Editing a nanobody against a filamentous hemagglutinin N-terminal domain

The target is a protein from Pseudomonadota that contains a filamentous hemagglutinin N-terminal domain, and the sequence used may be just one domain of it.

Target sequence: ADRAILNWETFNIGRQTTVDFDQQSNWALLNRVNDPSARPSQIQGQIKADGTVMLVNRNGVVFSGSSQVDVRNLVAAAASISDSQFR

The site is mostly strand, centered on target A4 to W8 and T17 to F21, with the loop residues E9, D22 and N34 and the helical D83 nearby. The binder is a 118-residue nanobody, numbered sequentially along its chain rather than by an antibody scheme.

Starting design: EVQLQESGGGLVQAGGSLRLSCAASGSVSGIFQMGWYRQAPGKQREVVAVINDAGVIMYVDSVKGRFTISRDNAKNTVYLQMNSLKPEDTAVYYCNVNLDEYGRDFEWGKGTLVTVSS

In silico complex, binder last:
């Protein structure tokens, strides 16, 4: 499918870590974070993908100066999104 | 209640291979997402790979090309084929599942130790 969802309790990328999403260039991938401790996502390392990466954490997403983003499109939001809105 | 049973860890020489398995049992009507995480001594637990019910896969870059995640939905089991193992892969490997598509219901395994000697 050209739209997909991954769910996370936490989504943090350390300074020396690269996360590579295996998706086709026309895909939109929603990364939904539901942290039971209500923490923001801390992005210090690299995100790689060929398509659109959405990272949604209602508690926020923080990109540090060391972060690098190599994706076709990035959407980062401090919000909630339902599956029906995404699809 | 869902219970996770990991297996396949052990001691292996660098360059070798191991296959991890994690079977989910209990009140399981379907599993949205399955994955593997690892924790080396003195470090935070990090994602290794995840796979959802549509076959969408993510790998951390340090294992891409060497590790392969797969799942068998009939058995509620996730696998991690680990090839070309390096000493830096030494860690306790944890299975994780997400039971619903809204990302609210996660379970963790107890972990299986993988030791890669030089």
């Amino acid at each position: 499918a050209d739209r997909a969802i991954l769910n996370w309790e936490t989504f943090n990328i350390g300074r020396q870590t690269t996360v590579d999403f295996d998706q086709q260039s026309n895909w939109a991938l929603l990364n939904r974070v539901n942290d039971p401790s209500a923490r923001p996502s801390q992005i210090q390392g690299q995100i790689k993908a060929d398509g659109t990466v959405m990272l949604v954490n209602r508690n926020g997403v923080v990109f540090s100066g060391s972060s690098q983003v190599d994706v076709r499109n990035l959407v980062a939001a401090a919000a909630s999104i339902s599956d029906s809105q995404f699809r | 209640e869902v219970q996770l049973q990991e297996s396949g860890g052990g001691l292996v020489q660098a360059g070798g291979s191991l296959r991890l398995s994690c079977a989910a049992s209990g009140s399981v009507s379907g599993i949205f997402q399955m994955g593997w995480y690892r924790q080396a001594p003195g470090k935070q637990r990090e994602v290794v790979a995840v796979i959802n019910d549509a076959g969408v896969i993510m790998y951390v870059d340090s294992v891409k090309g060497r590790f392969t995640i797969s799942r068998d939905n009939a058995k509620n089991t996730v696998y991690l084929q680990m090839n070309s193992l390096k000493p830096e892969d030494t860690a306790v490997y944890y299975c994780n599942v997400n039971l619903d598509e809204y990302g609210r219901d996660f379970e963790w395994g107890k972990g299986t130790l993988v030791t890669v000697s030089s």

Every structure here is modeled, and every verdict on binding is a prediction drawn from that model, not a measurement. Each variant is made from the best design so far, which I call the baseline. Edits are always to the binder.

The first variant pairs F32Y in CDR1 with F106Y in CDR3, and it is predicted to be a worse binder. In the baseline, F32 rests on target I5 and F106 lies against target N7, W8 and E9. Each ring gains a hydroxyl, but the model cannot place this variant reliably, so neither edit can be singled out.

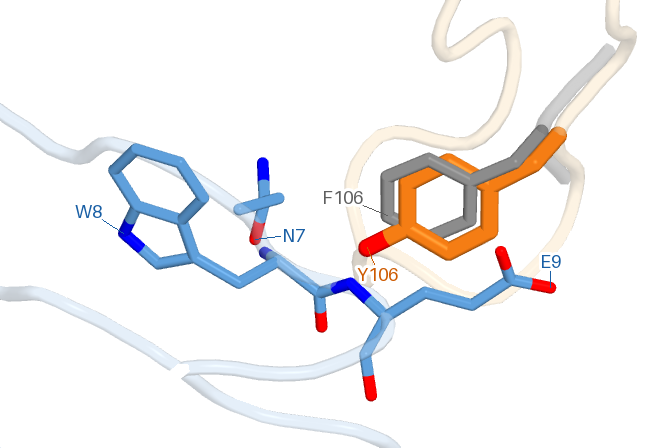
F106Y beside target N7, W8 and E9, with the old side chain gray, the new one orange and target residues blue, as in all the close-ups. Each close-up shows one of several predicted models, with close polar atoms joined by dashes; only those that persist from model to model count as bonds in the text.

E101R, in CDR3, comes out about level with the baseline in the prediction. The arginine swaps a like-charge approach to target D83 for a salt bridge, but it comes close to target R87, which may cancel the gain. The backbone hydrogen bonds to target N7 and R32 survive. E101 stays.

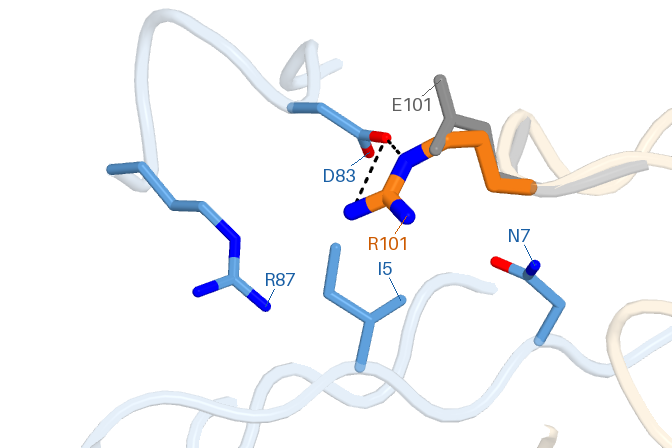
E101R with target I5, N7, D83 and R87.

F106Y on its own is predicted to bind less well than the baseline. The tyrosine hydrogen-bonds to the backbone of target W8 and still touches E9, but it gives up phenylalanine's packing against N7 and W8. Apparently the new polar bond does not repay that loss.

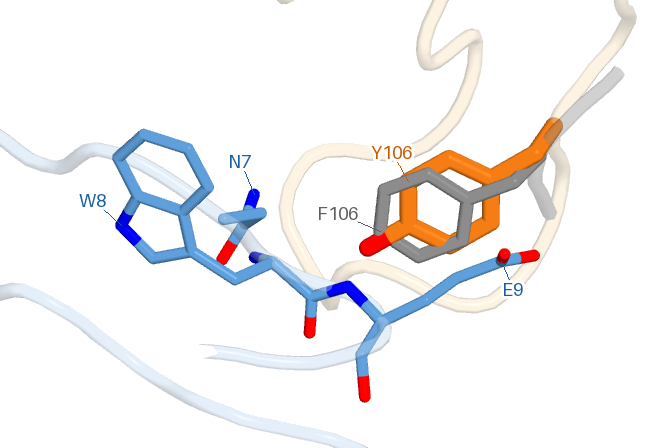
F106Y with target N7, W8 and E9.

N98D with G103F, both in CDR3, is predicted to perform worse than the baseline. D98 keeps the hydrogen bond to target N7 but no longer packs against it. Position 103 loses its backbone bond to target N34, and neighboring binder Y102 loses its own to R32 and N34. The loop may need glycine's flexibility, though the two edits are not separated.

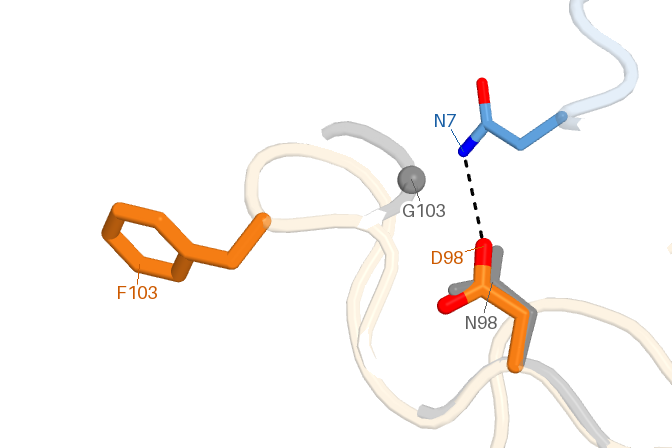
G103F and N98D near target N7, with the old binder laid onto the new pose.

With Q33Y in CDR1 and E101A, the modeled complex seems far more loosely bound. Q33 had packed on target L6 and hydrogen-bonded to the N7 backbone, while E101 had bonded through its backbone to N7 and R32. No dependable pose emerges, so crowding by the tyrosine is only a guess.

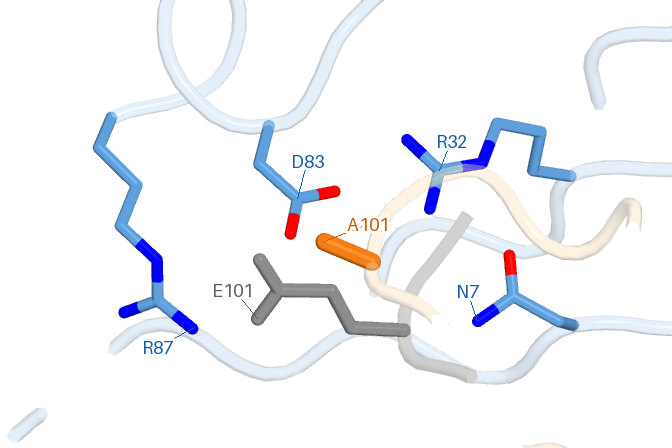
E101A with target N7, R32, D83 and R87.

The F106V mutant is expected to bind less tightly than the baseline. Its pose is also uncertain, but a short, branched valine probably cannot cover target N7, W8 and E9 as the ring does.

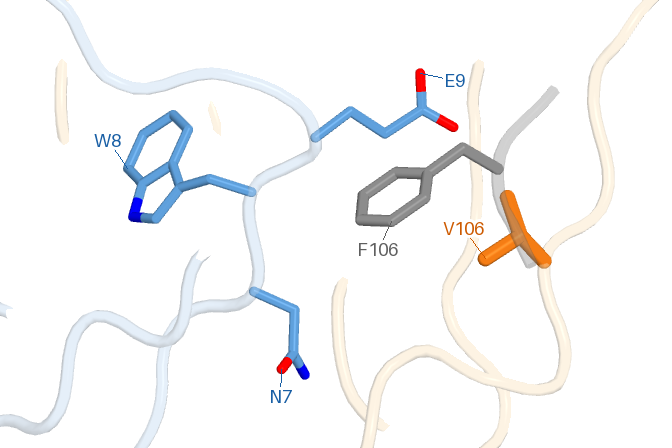
F106V with target N7, W8 and E9.

I57K, in CDR2, gives essentially no change in predicted binding. Either residue pairs with target D22 backbone to backbone, and the lysine makes no salt bridge with the aspartate. I57 is retained.

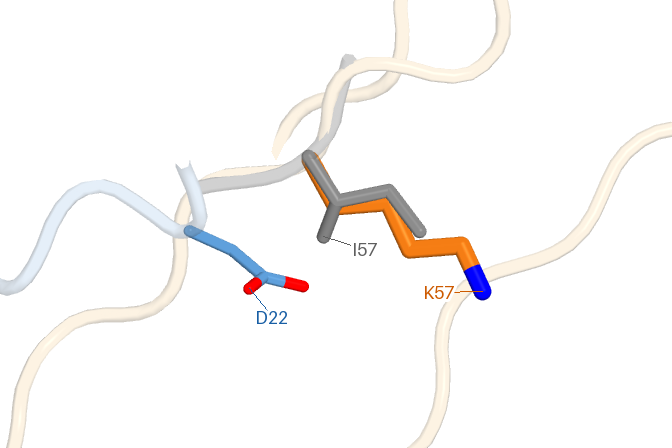
I57K with target D22.

M58A in CDR2 together with R104Y in CDR3 ranks above the baseline in the prediction. Methionine had reached target W8, V19 and F21, whereas alanine touches only F21. Tyrosine packs on target N34, which the arginine only grazed. The gain could come from relieving a tight fit, from the new packing or from both. This variant becomes the baseline.

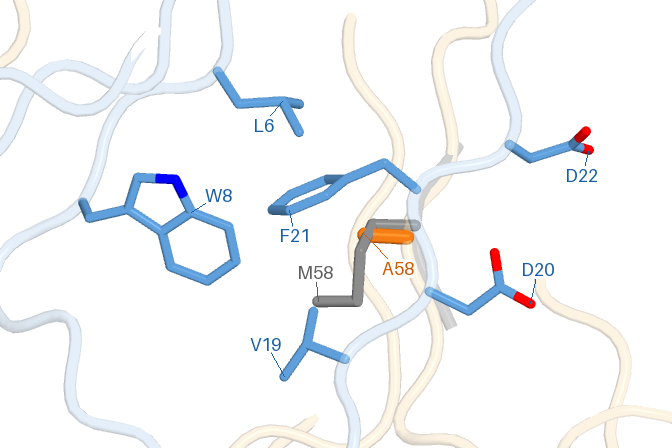
M58A with target L6, W8, V19, D20, F21 and D22.

D53S, in CDR2, is predicted to bind about as well as the baseline. Neither side chain holds a lasting contact with the target, and binder Y102 slips off target D83 at little apparent cost. The edit is not kept.

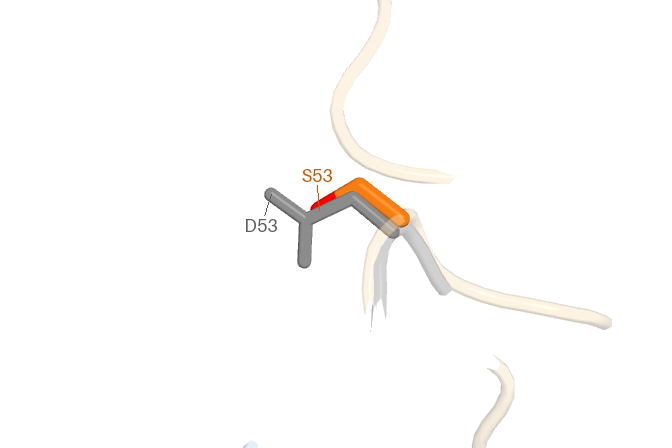
D53S, with no target residue close enough to be drawn.

N52Y with V56I, both in CDR2, is predicted to perform far worse. N52 had hydrogen-bonded to the backbone of target I5 and packed on L6, while V56 sat against A4, L6 and W27. Both replacements are larger and may overfill this corner, but the model finds no convincing pose to confirm it.

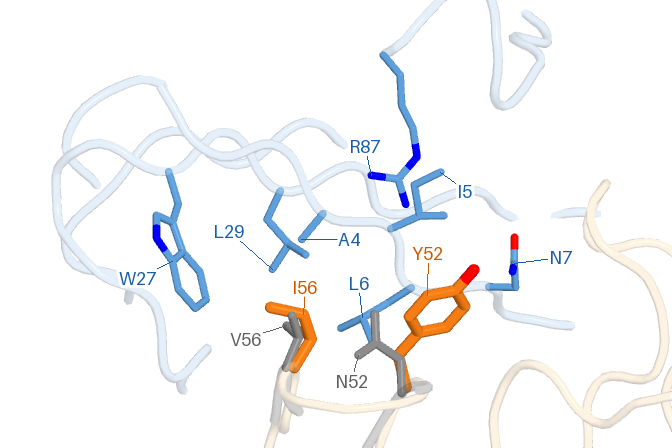
V56I and N52Y with target A4, I5, L6, N7, W27, L29 and R87.

With A58M and Y104G, the modeled complex seems more loosely bound. Methionine regains target W8 and V19, while glycine gives up the packing on N34. The restored contacts do not rescue the variant, though either edit could be behind the decline.

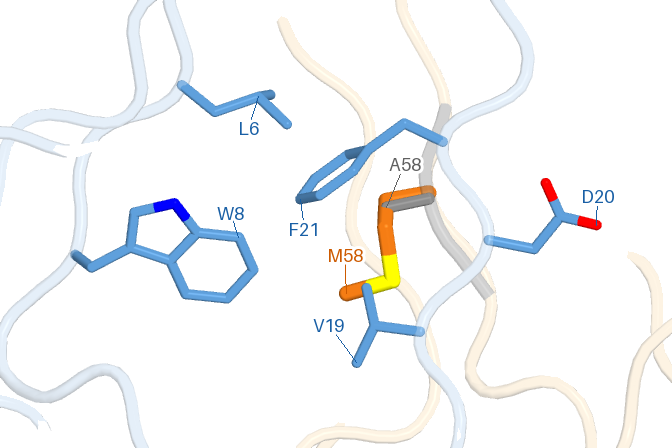
A58M with target L6, W8, V19, D20 and F21.

The Y59H mutant, in CDR2, is expected to bind much more tightly than the baseline. Histidine keeps the backbone pairing with target D20 and now packs against that residue too. Meanwhile binder A58 reaches target W8, and binder K64 stops packing on D20 and nears target K48. The smaller, polar ring may sit better beside the aspartate, although these modest shifts hardly explain so large a gain. H59 is carried forward.

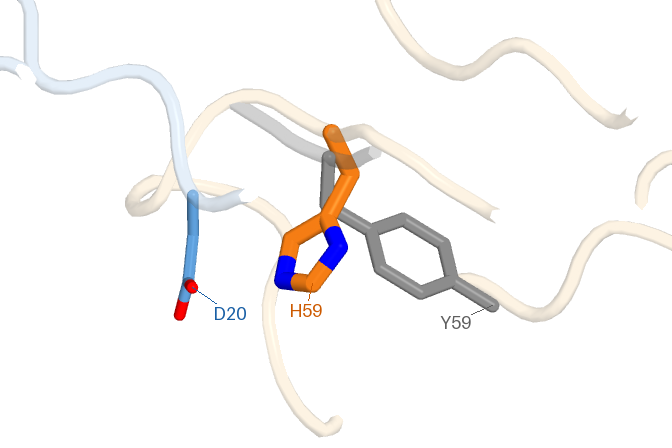
Y59H with target D20.

Q33L gives a better binder in the prediction. Leucine forfeits the hydrogen bond to the target N7 backbone, but keeps the packing on L6 and N7 and extends it to W8. A compact hydrophobic side chain plausibly suits the leucine and tryptophan it faces. Elsewhere, binder V56 and V60 pick up target L29 and T17, while binder F32 leaves I5 and N7 and binder V50 leaves L6. This is the new baseline.

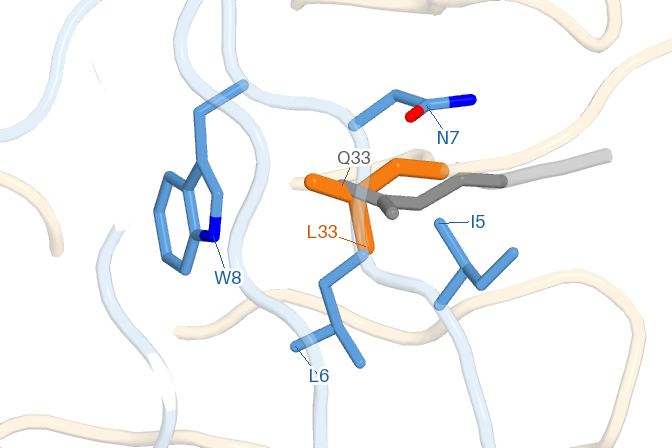
Q33L with target I5, L6, N7 and W8.

F106D falls far below the baseline in predicted binding. All the ring's packing on target N7, W8 and E9 disappears, and a negative charge now sits near E9. Binder N98 also loses its hydrogen bond to N7. Lost packing and repulsion probably compound each other.

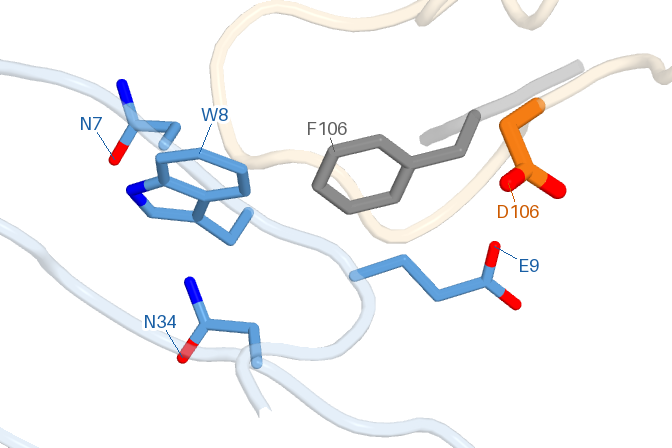
F106D with target N7, W8, E9 and N34.

D100L, in CDR3, is expected to bind less well than the baseline. Both residues merely brush target N7, so the direct contacts do not explain the result. Binder F106 loses its packing on N7, which may reflect a shift in the loop.

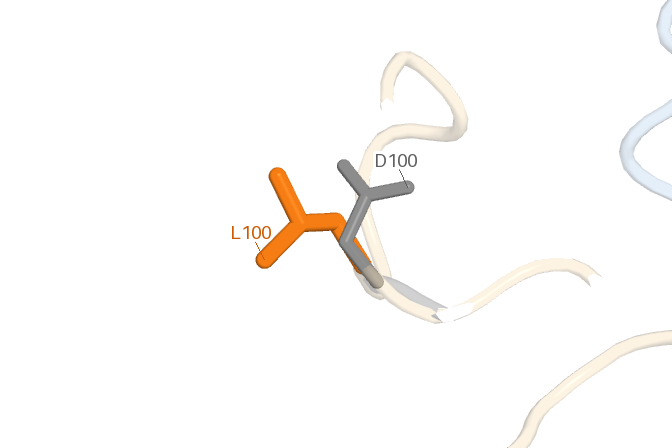
D100L, with no target residue near enough to be shown.

A58L is predicted to perform far worse. Leucine touches target W8, V19 and F21 where alanine touched only F21, yet binder H59 loses its packing on target D20. This edit isolates position 58, and it agrees with both methionine comparisons. I infer that bulk here keeps the binder strand from seating properly against the target.

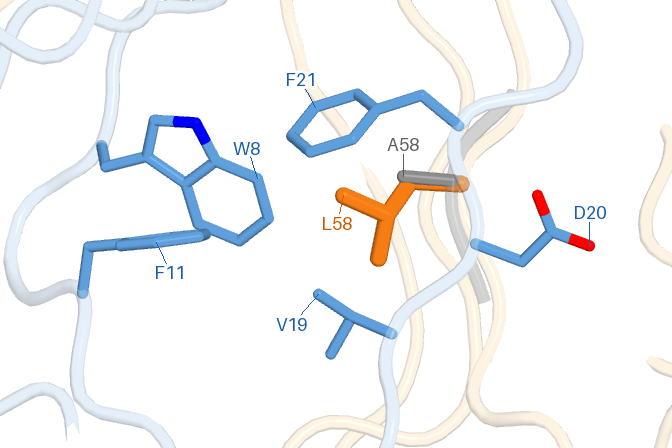
A58L with target W8, F11, V19, D20 and F21.

With L33M, the modeled complex seems more loosely bound. Methionine meets the same target L6, N7 and W8, so the contacts offer no clear reason. Leucine's branched, less flexible shape may simply fit better.

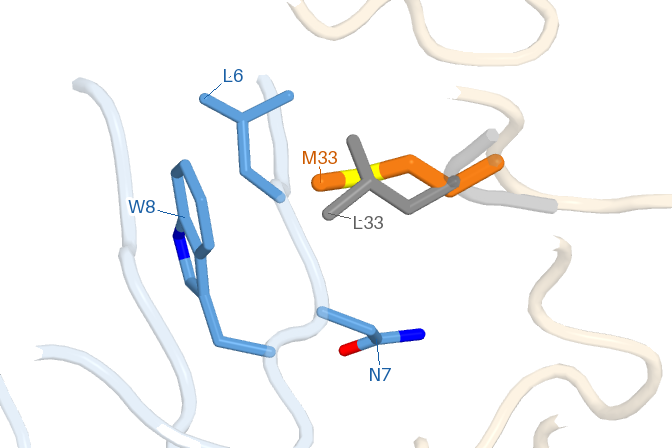
L33M with target L6, N7 and W8.

The I57H and Y104P double mutant is expected to bind far less tightly than the baseline. Histidine keeps the backbone pairing with target D22 and adds a hydrogen bond and packing there. Proline trades tyrosine's packing on target N34 for glancing contact with N34 and P36. Since lysine was tolerated at 57, I suspect the proline, which could also distort CDR3, but neither edit is tested alone.

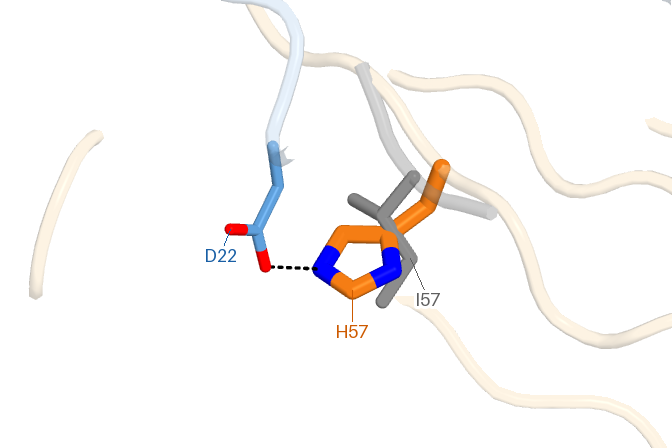
I57H with target D22.

The best design overall is the baseline reached with Q33L, which also carries M58A, Y59H and R104Y. Its interface is modeled with confidence, and it is predicted to bind far better than the starting design.

Final design: EVQLQESGGGLVQAGGSLRLSCAASGSVSGIFLMGWYRQAPGKQREVVAVINDAGVIAHVDSVKGRFTISRDNAKNTVYLQMNSLKPEDTAVYYCNVNLDEYGYDFEWGKGTLVTVSS

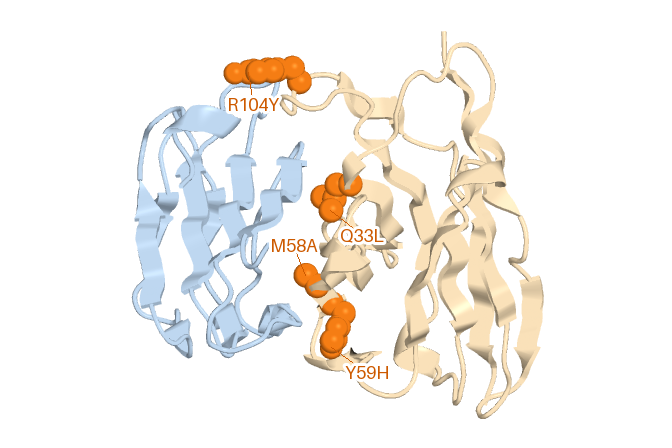
The whole final complex, with the target pale blue, the binder pale orange and the side chains that differ from the start as orange spheres.

The predictions favor a binder that pairs backbone to backbone with the target and packs nonpolar side chains around target W8. Binder positions 57, 59 and 61 supply the pairing, with target D22, D20 and T18, backed by salt bridges from binder D61 to target K48 and binder K64 to target D20. Along this stretch the models prefer a small alanine at 58 and histidine at 59. Around W8 they prefer leucine at 33 and phenylalanine at 106, with binder V47 and V50 alongside.

CDR3 holds target N7, R32 and N34 largely through the backbone of positions 101 to 103. Tyrosine at 104, and leaving N52, V56, N98 and G103 as they are, look favorable, but that evidence comes only from paired edits. The predictions argue against bulk at 58, against tyrosine, valine and especially aspartate at 106, and against methionine at 33 or leucine at 100. The charge changes tried alone at 53, 57 and 101 bring no clear predicted gain, and an added contact is no guarantee of a better fit.